A minibinder against a Planctomycetota acyl-CoA thioesterase

The starting design is a 67-residue minibinder that lays its second strand alongside a strand of the target, an acyl-CoA thioesterase from a Planctomycetota bacterium, and rests its first helix on a neighbouring hydrophobic patch. Nothing here is measured; all structures and outcomes are computed.

Target sequence: MPYTCTRRILLNDVDAAGVVFFARLVAIAHEAYELALADAGLSLAKLIHDRGHLLPLVHSESDFKHPLRHGEDVHITVRCARIGSSSYTIAIDLAIPGKGQSVLAASMKQIHACVDRDLGESVPLPPEIRSGLEKLSGGPEVRKSGSLVEPEANP

Starting binder: DDDASVRVAFEDGTFRLTITAPPDFPPSFFFFILDFLYRLFYSGGIDPGVEYDVTEYVRRRLRRLRR

Backbone model:
Amino acid sequence: MPYTCTRRILLNDVDAAGVVFFARLVAIAHEAYELALADAGLSLAKLIHDRGHLLPLVHSESDFKHPLRHGEDVHITVRCARIGSSSYTIAIDLAIPGKGQSVLAASMKQIHACVDRDLGESVPLPPEIRSGLEKLSGGPEVRKSGSLVEPEANP
Amino acid sequence: DDDASVRVAFEDGTFRLTITAPPDFPPSFFFFILDFLYRLFYSGGIDPGVEYDVTEYVRRRLRRLRR
Repeated sequence: MPYTCTRRILLNDVDAAGVVFFARLVAIAHEAYELALADAGLSLAKLIHDRGHLLPLVHSESDFKHPLRHGEDVHITVRCARIGSSSYTIAIDLAIPGKGQSVLAASMKQIHACVDRDLGESVPLPPEIRSGLEKLSGGPEVRKSGSLVEPEANP
Repeated sequence: DDDASVRVAFEDGTFRLTITAPPDFPPSFFFFILDFLYRLFYSGGIDPGVEYDVTEYVRRRLRRLRR
């Protein structure tokens, strides 16, 4: 099931014009991603430091569609869009709730590789990681104004 | 070094950023790119409907930082 949370845009998130800049948006999304992993039973800190499983970001596609301003509440949805052999794709949507309709402010797809610290190479996803990612997978396709969801053939 | 790419585009009110990097690149690499693109965007250097490949510029800057 997708993970969801609400994050208020604070003074430290914005520039002098009261708008969140790109690097801060990515940091906010990464916080939500780590929380989503925790909700699925995956401690990123333990995976990296205790088990030596590095999960570096190797590809990111980000669309920034609408500015985020100081004092707004952002609704963040995190899901696992794909589980590969040694990689996975995380989809993150940041939306501003409105009267009757949400406004999609940013959409991100991020591919992570699983790297063994000792080997320094990509390795197959350990069963623990795969199982946790499966908990973040599935659920209904999210539909928003403008048909942001592309339903594909599914089992 | 040839595995990294950075592309930017601005079209129909959407700013799109695509980054690919080897697994051994530091996380700060992504934040550096975002800060650079923020400055480029506000300088008016991005034309609507045009995609820019800034990979070599970013690679050069990243190598200097890693030295």

Binder residues F15, L17, I19 and A21 make backbone hydrogen bonds with target F64, S62, S60 and V58, respectively, and binder R16 forms a salt bridge with target D63. From the binder's helix, F30, F31 and L34 cover target L57, V26, A23 and F22, while Y38 hydrogen-bonds to target D15. Each step modifies the parent, meaning the best design so far.

With Y38A and Y42F in place, predicted binding stays about level. Alanine gives up the tyrosine's hydrogen bond to target D15 and its contact with F21, touching F22 instead, while either ring at binder position 42 only grazes D15. That hydrogen bond seems dispensable here. The starting design remains the parent.

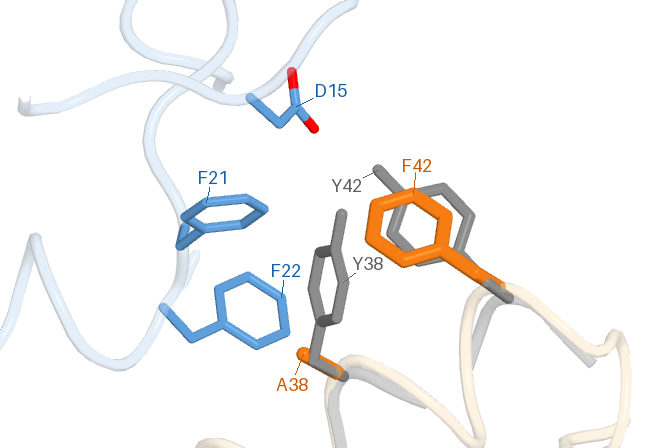
Y38A and Y42F beside target D15, F21 and F22, with old side chains gray, new ones orange and target residues blue. The close-ups each come from a single predicted structure, whose polar contacts are dashed; the discussion ignores those that don't recur across predictions.

In the A21L variant, the binder's modelled hold on the target is stronger. The backbone bond to target V58 persists, and the gains appear elsewhere: binder P27 meets target I48 and L54, and binder F30 reaches target V26. The larger side chain may help indirectly, by adjusting how the binder sits. A21L is carried forward.

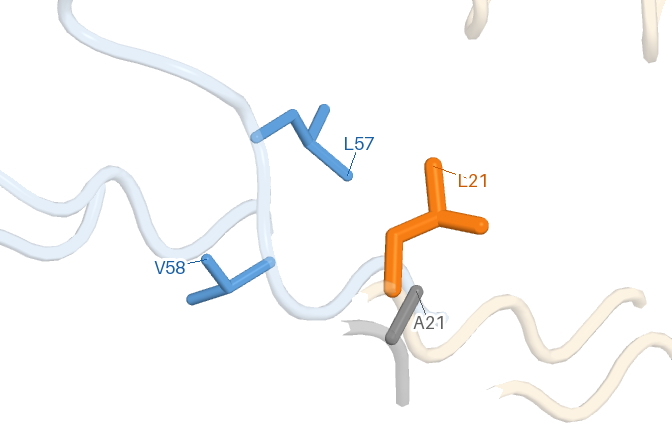
A21L with target L57 and V58.

T14E leaves the binder about as potent as the parent in predicted binding. Threonine rests against target D63, whereas glutamate forms a salt bridge with target K65 but brings its negative charge close to D63. Attraction and repulsion plausibly cancel, and the substitution is not kept.

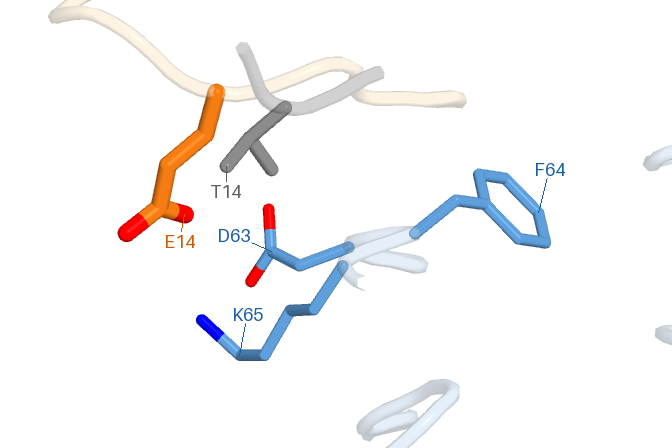
T14E with target D63, F64 and K65.

Y42K leaves the computed hold much as it was. In this parent the tyrosine touches target D15 and F21, and lysine retains only F21, while binder P27 loses target I48. Neither loss appears to matter much, and the parent stands.

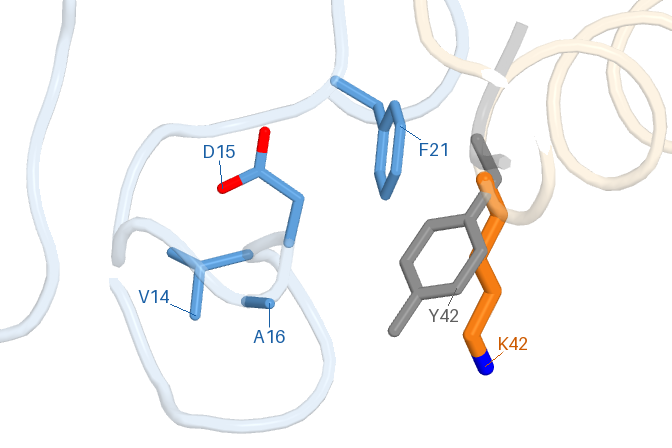
Y42K near target V14, D15, A16 and F21.

With F15T and L17K, predicted binding weakens sharply. In the parent, both residues lie against target F64, and binder L17 also meets target F22. The variant cannot be placed reliably. Removing an aromatic ring and putting a charge beside those phenylalanines probably spoils a hydrophobic cluster, though neither substitution can be blamed alone.

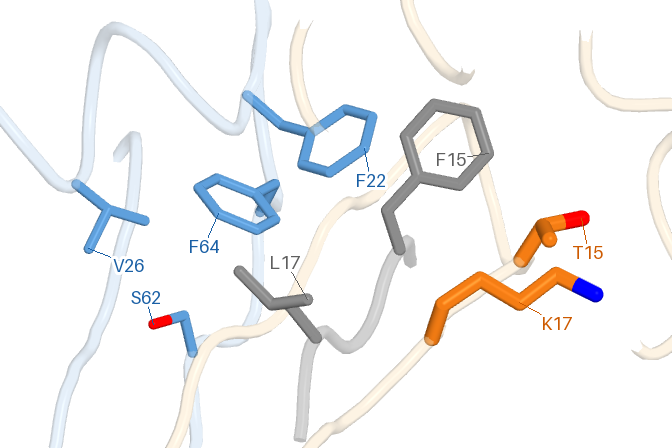
F15T and L17K laid onto the parent's pose, with target F22, V26, S62 and F64.

The I19L variant underperforms the parent in the prediction. Leucine keeps the backbone pairing with target S60, adds contact with that residue and gains a hydrogen bond to target H59. However, binder L17 loses target F22, and binder P27 loses target I48 and L54. These losses may outweigh the local gains.

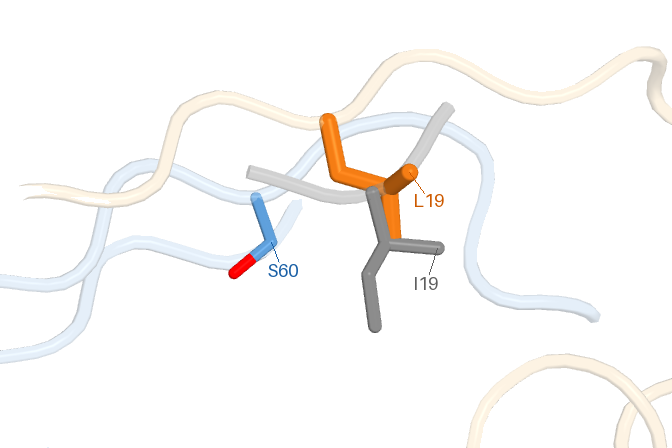
I19L beside target S60.

With R16V in place, expected binding stays roughly level. The salt bridge to target D63 disappears, and valine merely brushes E61, S62 and D63. The bridge may be worth little, or valine's preference for strands may compensate. The parent keeps R16.

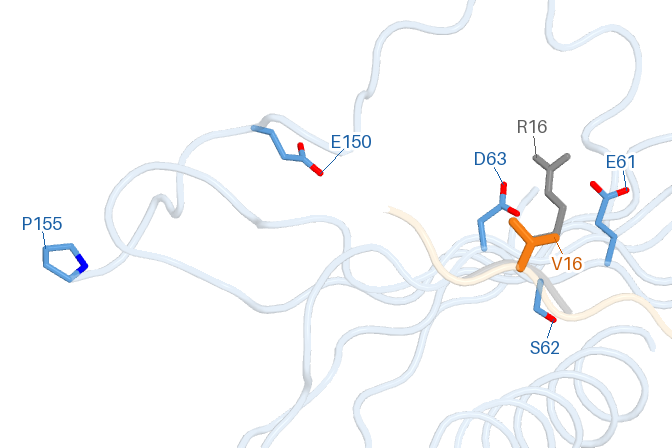
R16V with target E61, S62, D63, E150 and P155.

In the L21N variant, the predicted hold is essentially unchanged. The backbone bond to target V58 survives, but the binder shifts. The contacts that arrived with A21L vanish, while binder T14, P22 and F31 pick up target K65, V58 and A23, respectively. This looks like a comparable alternative seating, and L21 stays.

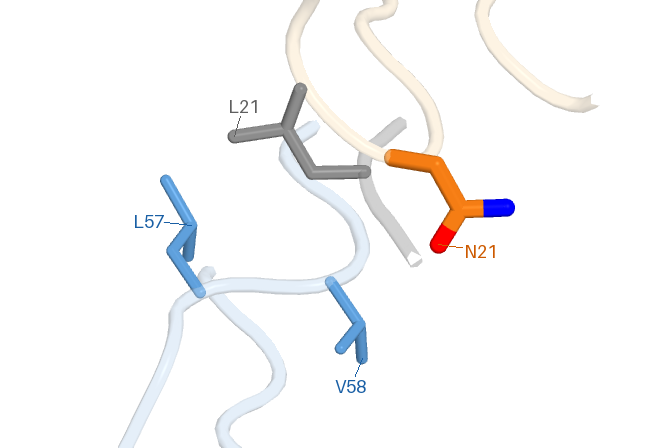
L21N with target L57 and V58.

Together, L17V and T20D are predicted to render the binder more potent. Valine keeps the backbone bond to target S62 and the contact with F64 but lets go of F22. Aspartate hydrogen-bonds to target H59 as threonine did, and its carboxylate may suit histidine better. Binder T14 gains a hydrogen bond to target K65 and binder L21 reaches target L57, although binder P27 and F31 shed contacts. The credit cannot be divided, and both substitutions enter the parent.

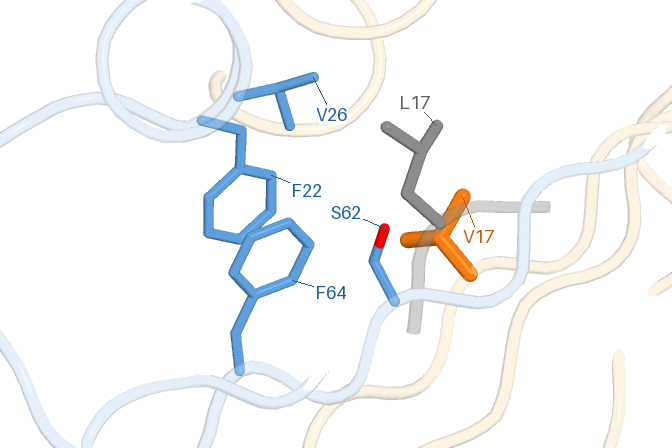
L17V among target F22, V26, S62 and F64.

L37Y with Y38R leaves the modelled hold looser than the new parent's. Where leucine only skimmed target F22, tyrosine lies against F22 and F64. Arginine, however, finds no stable partner, giving up the old tyrosine's contacts with target D15, F21 and F22. A charge may fit this aromatic patch poorly, or the added bulk at binder position 37 may unsettle the helix.

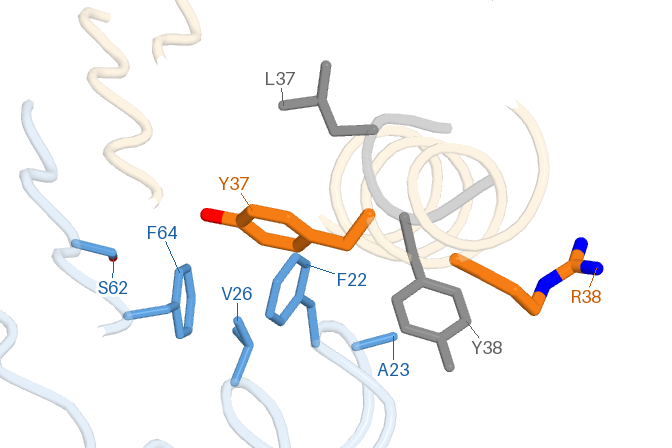
L37Y and Y38R with target F22, A23, V26, S62 and F64, the old binder laid onto the new pose.

With R16K and I19D, computed binding weakens greatly. The parent has a salt bridge to target D63 and a backbone bond to S60 at these positions, but the variant yields no trustworthy placement for comparison. Lysine preserves the charge and even valine was tolerated there, so suspicion falls on aspartate, a poor strand former, though it is not tested alone.

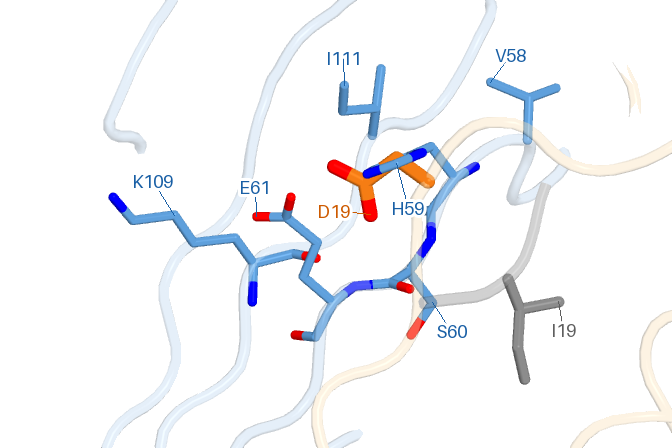
I19D laid onto the parent's pose, with target V58, H59, S60, E61, K109 and I111.

The P23D and L34E pair falls far short of the parent in predicted binding. Binder residue 23 trades target V58 for V115. Leucine had covered target F22, A23 and V26, whereas glutamate hardly reaches A23. Both substitutions bring acids to nonpolar surfaces, which probably offer nothing to repay the loss of surrounding water.

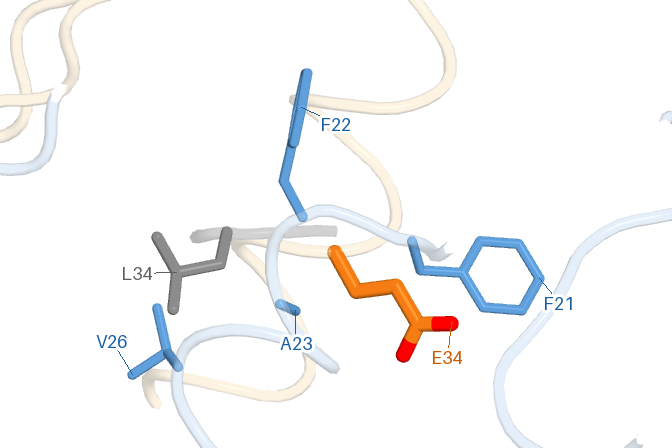
L34E facing target F21, F22, A23 and V26.

With T14E in place on the current parent, predicted binding falls steeply. Glutamate again bridges to target K65 and sits near the like charge of D63. This time, though, it replaces a threonine that touches and hydrogen-bonds to K65, and binder L21 also loses target L57. The once neutral substitution seems to cost more because there is now more to disturb.

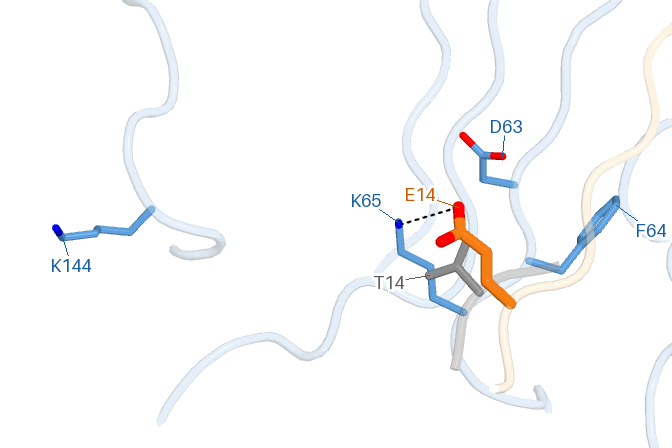
T14E with target D63, F64, K65 and K144.

In the variant with T14R and D20T, the modelled hold is much weaker. Arginine still touches target D63 and K65, but exchanges the hydrogen bond to K65 for a close approach of positive charges. Threonine keeps the bond to target H59, while binder L21 loses its packing against target L57 and V58. Repulsion is a plausible cause, though reverting binder position 20 may contribute.

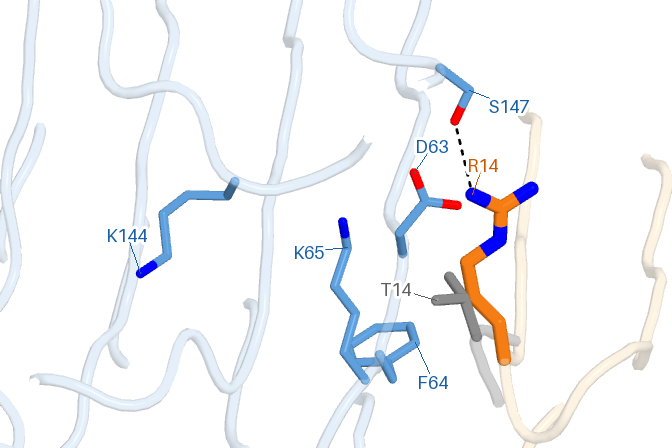
T14R with target D63, F64, K65, K144 and S147.

L21V lowers the binder's predicted potency. Valine preserves the backbone bond and the contact with target V58 but no longer reaches L57. In this parent's seating, leucine's extra length appears useful.

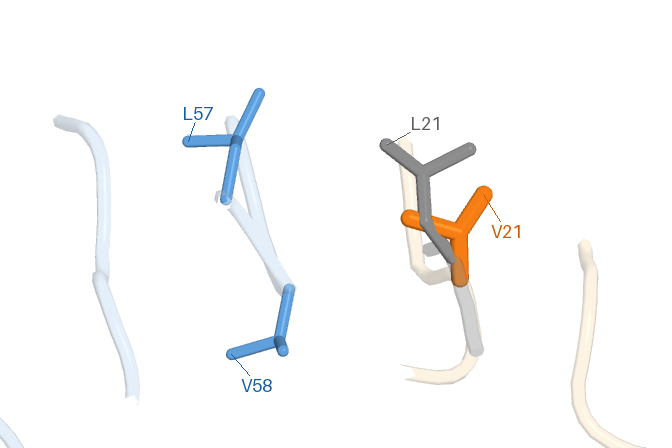
L21V with target L57 and V58.

L34I with Y38L leaves the expected hold looser. Both new side chains touch only target F22: isoleucine gives up target A23 and V26, and leucine gives up target D15 and F21. Binder F15 and V17 also lose contacts with the target's phenylalanines. Hydrophobic character alone seems insufficient without a matching shape.

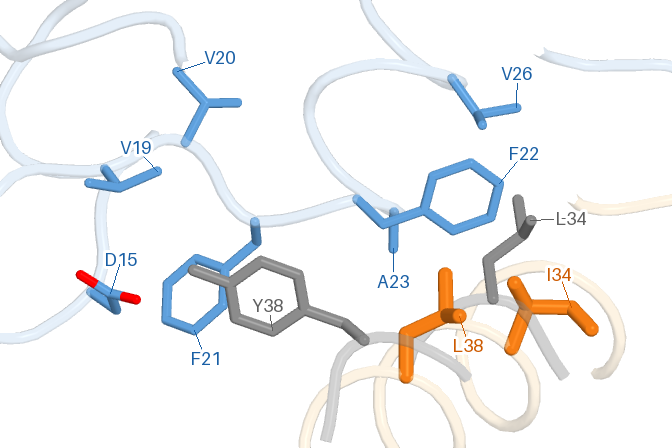
L34I and Y38L with target D15, V19, V20, F21, F22, A23 and V26.

With L34Q, predicted binding weakens. Glutamine still meets target A23 and V26 but loses F22, and binder V17 and L21 lose packing along the strand. This step isolates binder position 34 and suggests that its nonpolar surroundings prefer leucine to an amide.

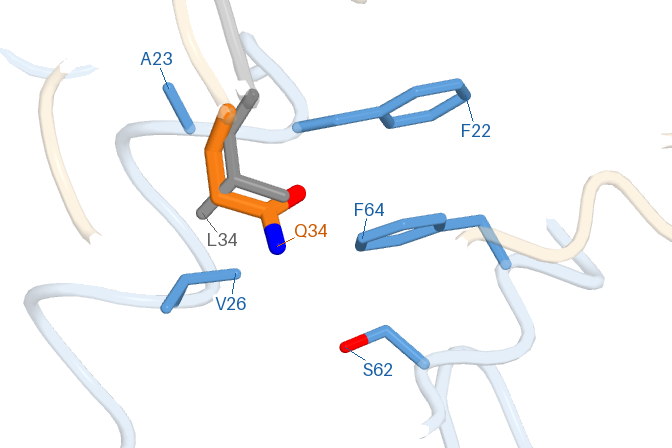
L34Q with target F22, A23, V26, S62 and F64.

L37V outperforms the parent by a wide margin in the prediction and is kept. Leucine and valine both make only glancing contact with target F22, so the contacts do not explain the gain.

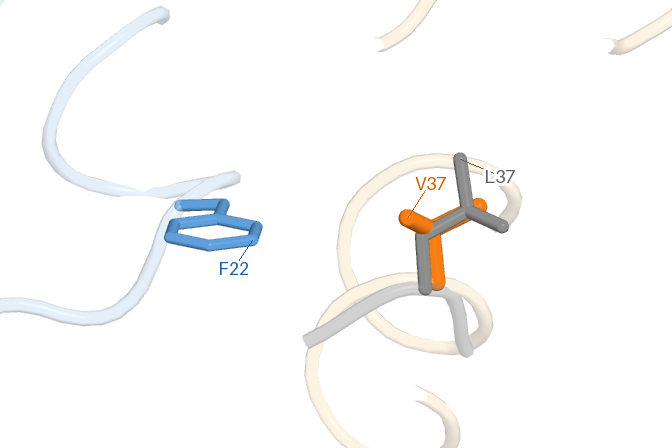
L37V beside target F22.

The best design overall carries L17V, T20D, A21L and L37V. It has a confidently modelled interface and is predicted to bind far better than the starting design.

Final binder: DDDASVRVAFEDGTFRVTIDLPPDFPPSFFFFILDFVYRLFYSGGIDPGVEYDVTEYVRRRLRRLRR

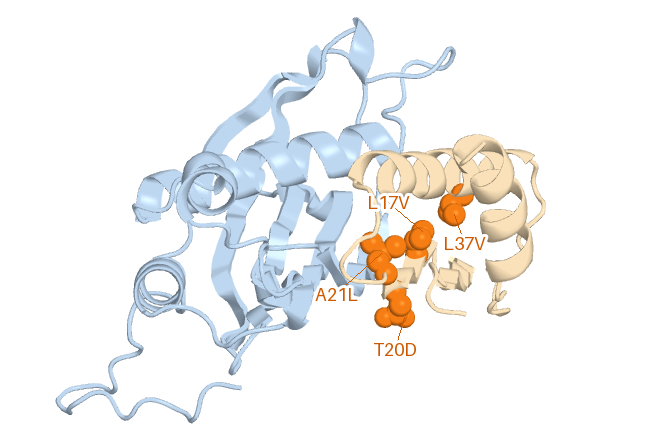
The whole final complex, with the target pale blue, the binder pale orange and side chains that differ from the start as orange spheres.

For this target, the predictions favor a binder strand paired with the backbone from target V58 to F64, beside a helix covering target F21, F22, A23 and V26. On the binder's strand, they favor hydrophobic F15 and V17 against target F64, isoleucine at 19, a hydrogen-bonding D20 opposite target H59, and L21 reaching target L57, although asparagine matched that leucine in an earlier parent. Neutral T14 suits the spot between target D63 and K65, where either charge meets a like one. Binder positions 16 and 42 appear more forgiving.

On the binder's helix, the favored arrangement has aromatic F30, F31 and F41 on the nonpolar patch, leucine at 34 and the smaller valine at 37. Binder Y38 contacts target D15, F21 and F22, though its early replacement by alanine, alongside Y42F, was tolerated. The predictions argue most strongly against combinations that put charges on the hydrophobic face, as at binder positions 17 and 34, or aspartate at 19 within the paired strand.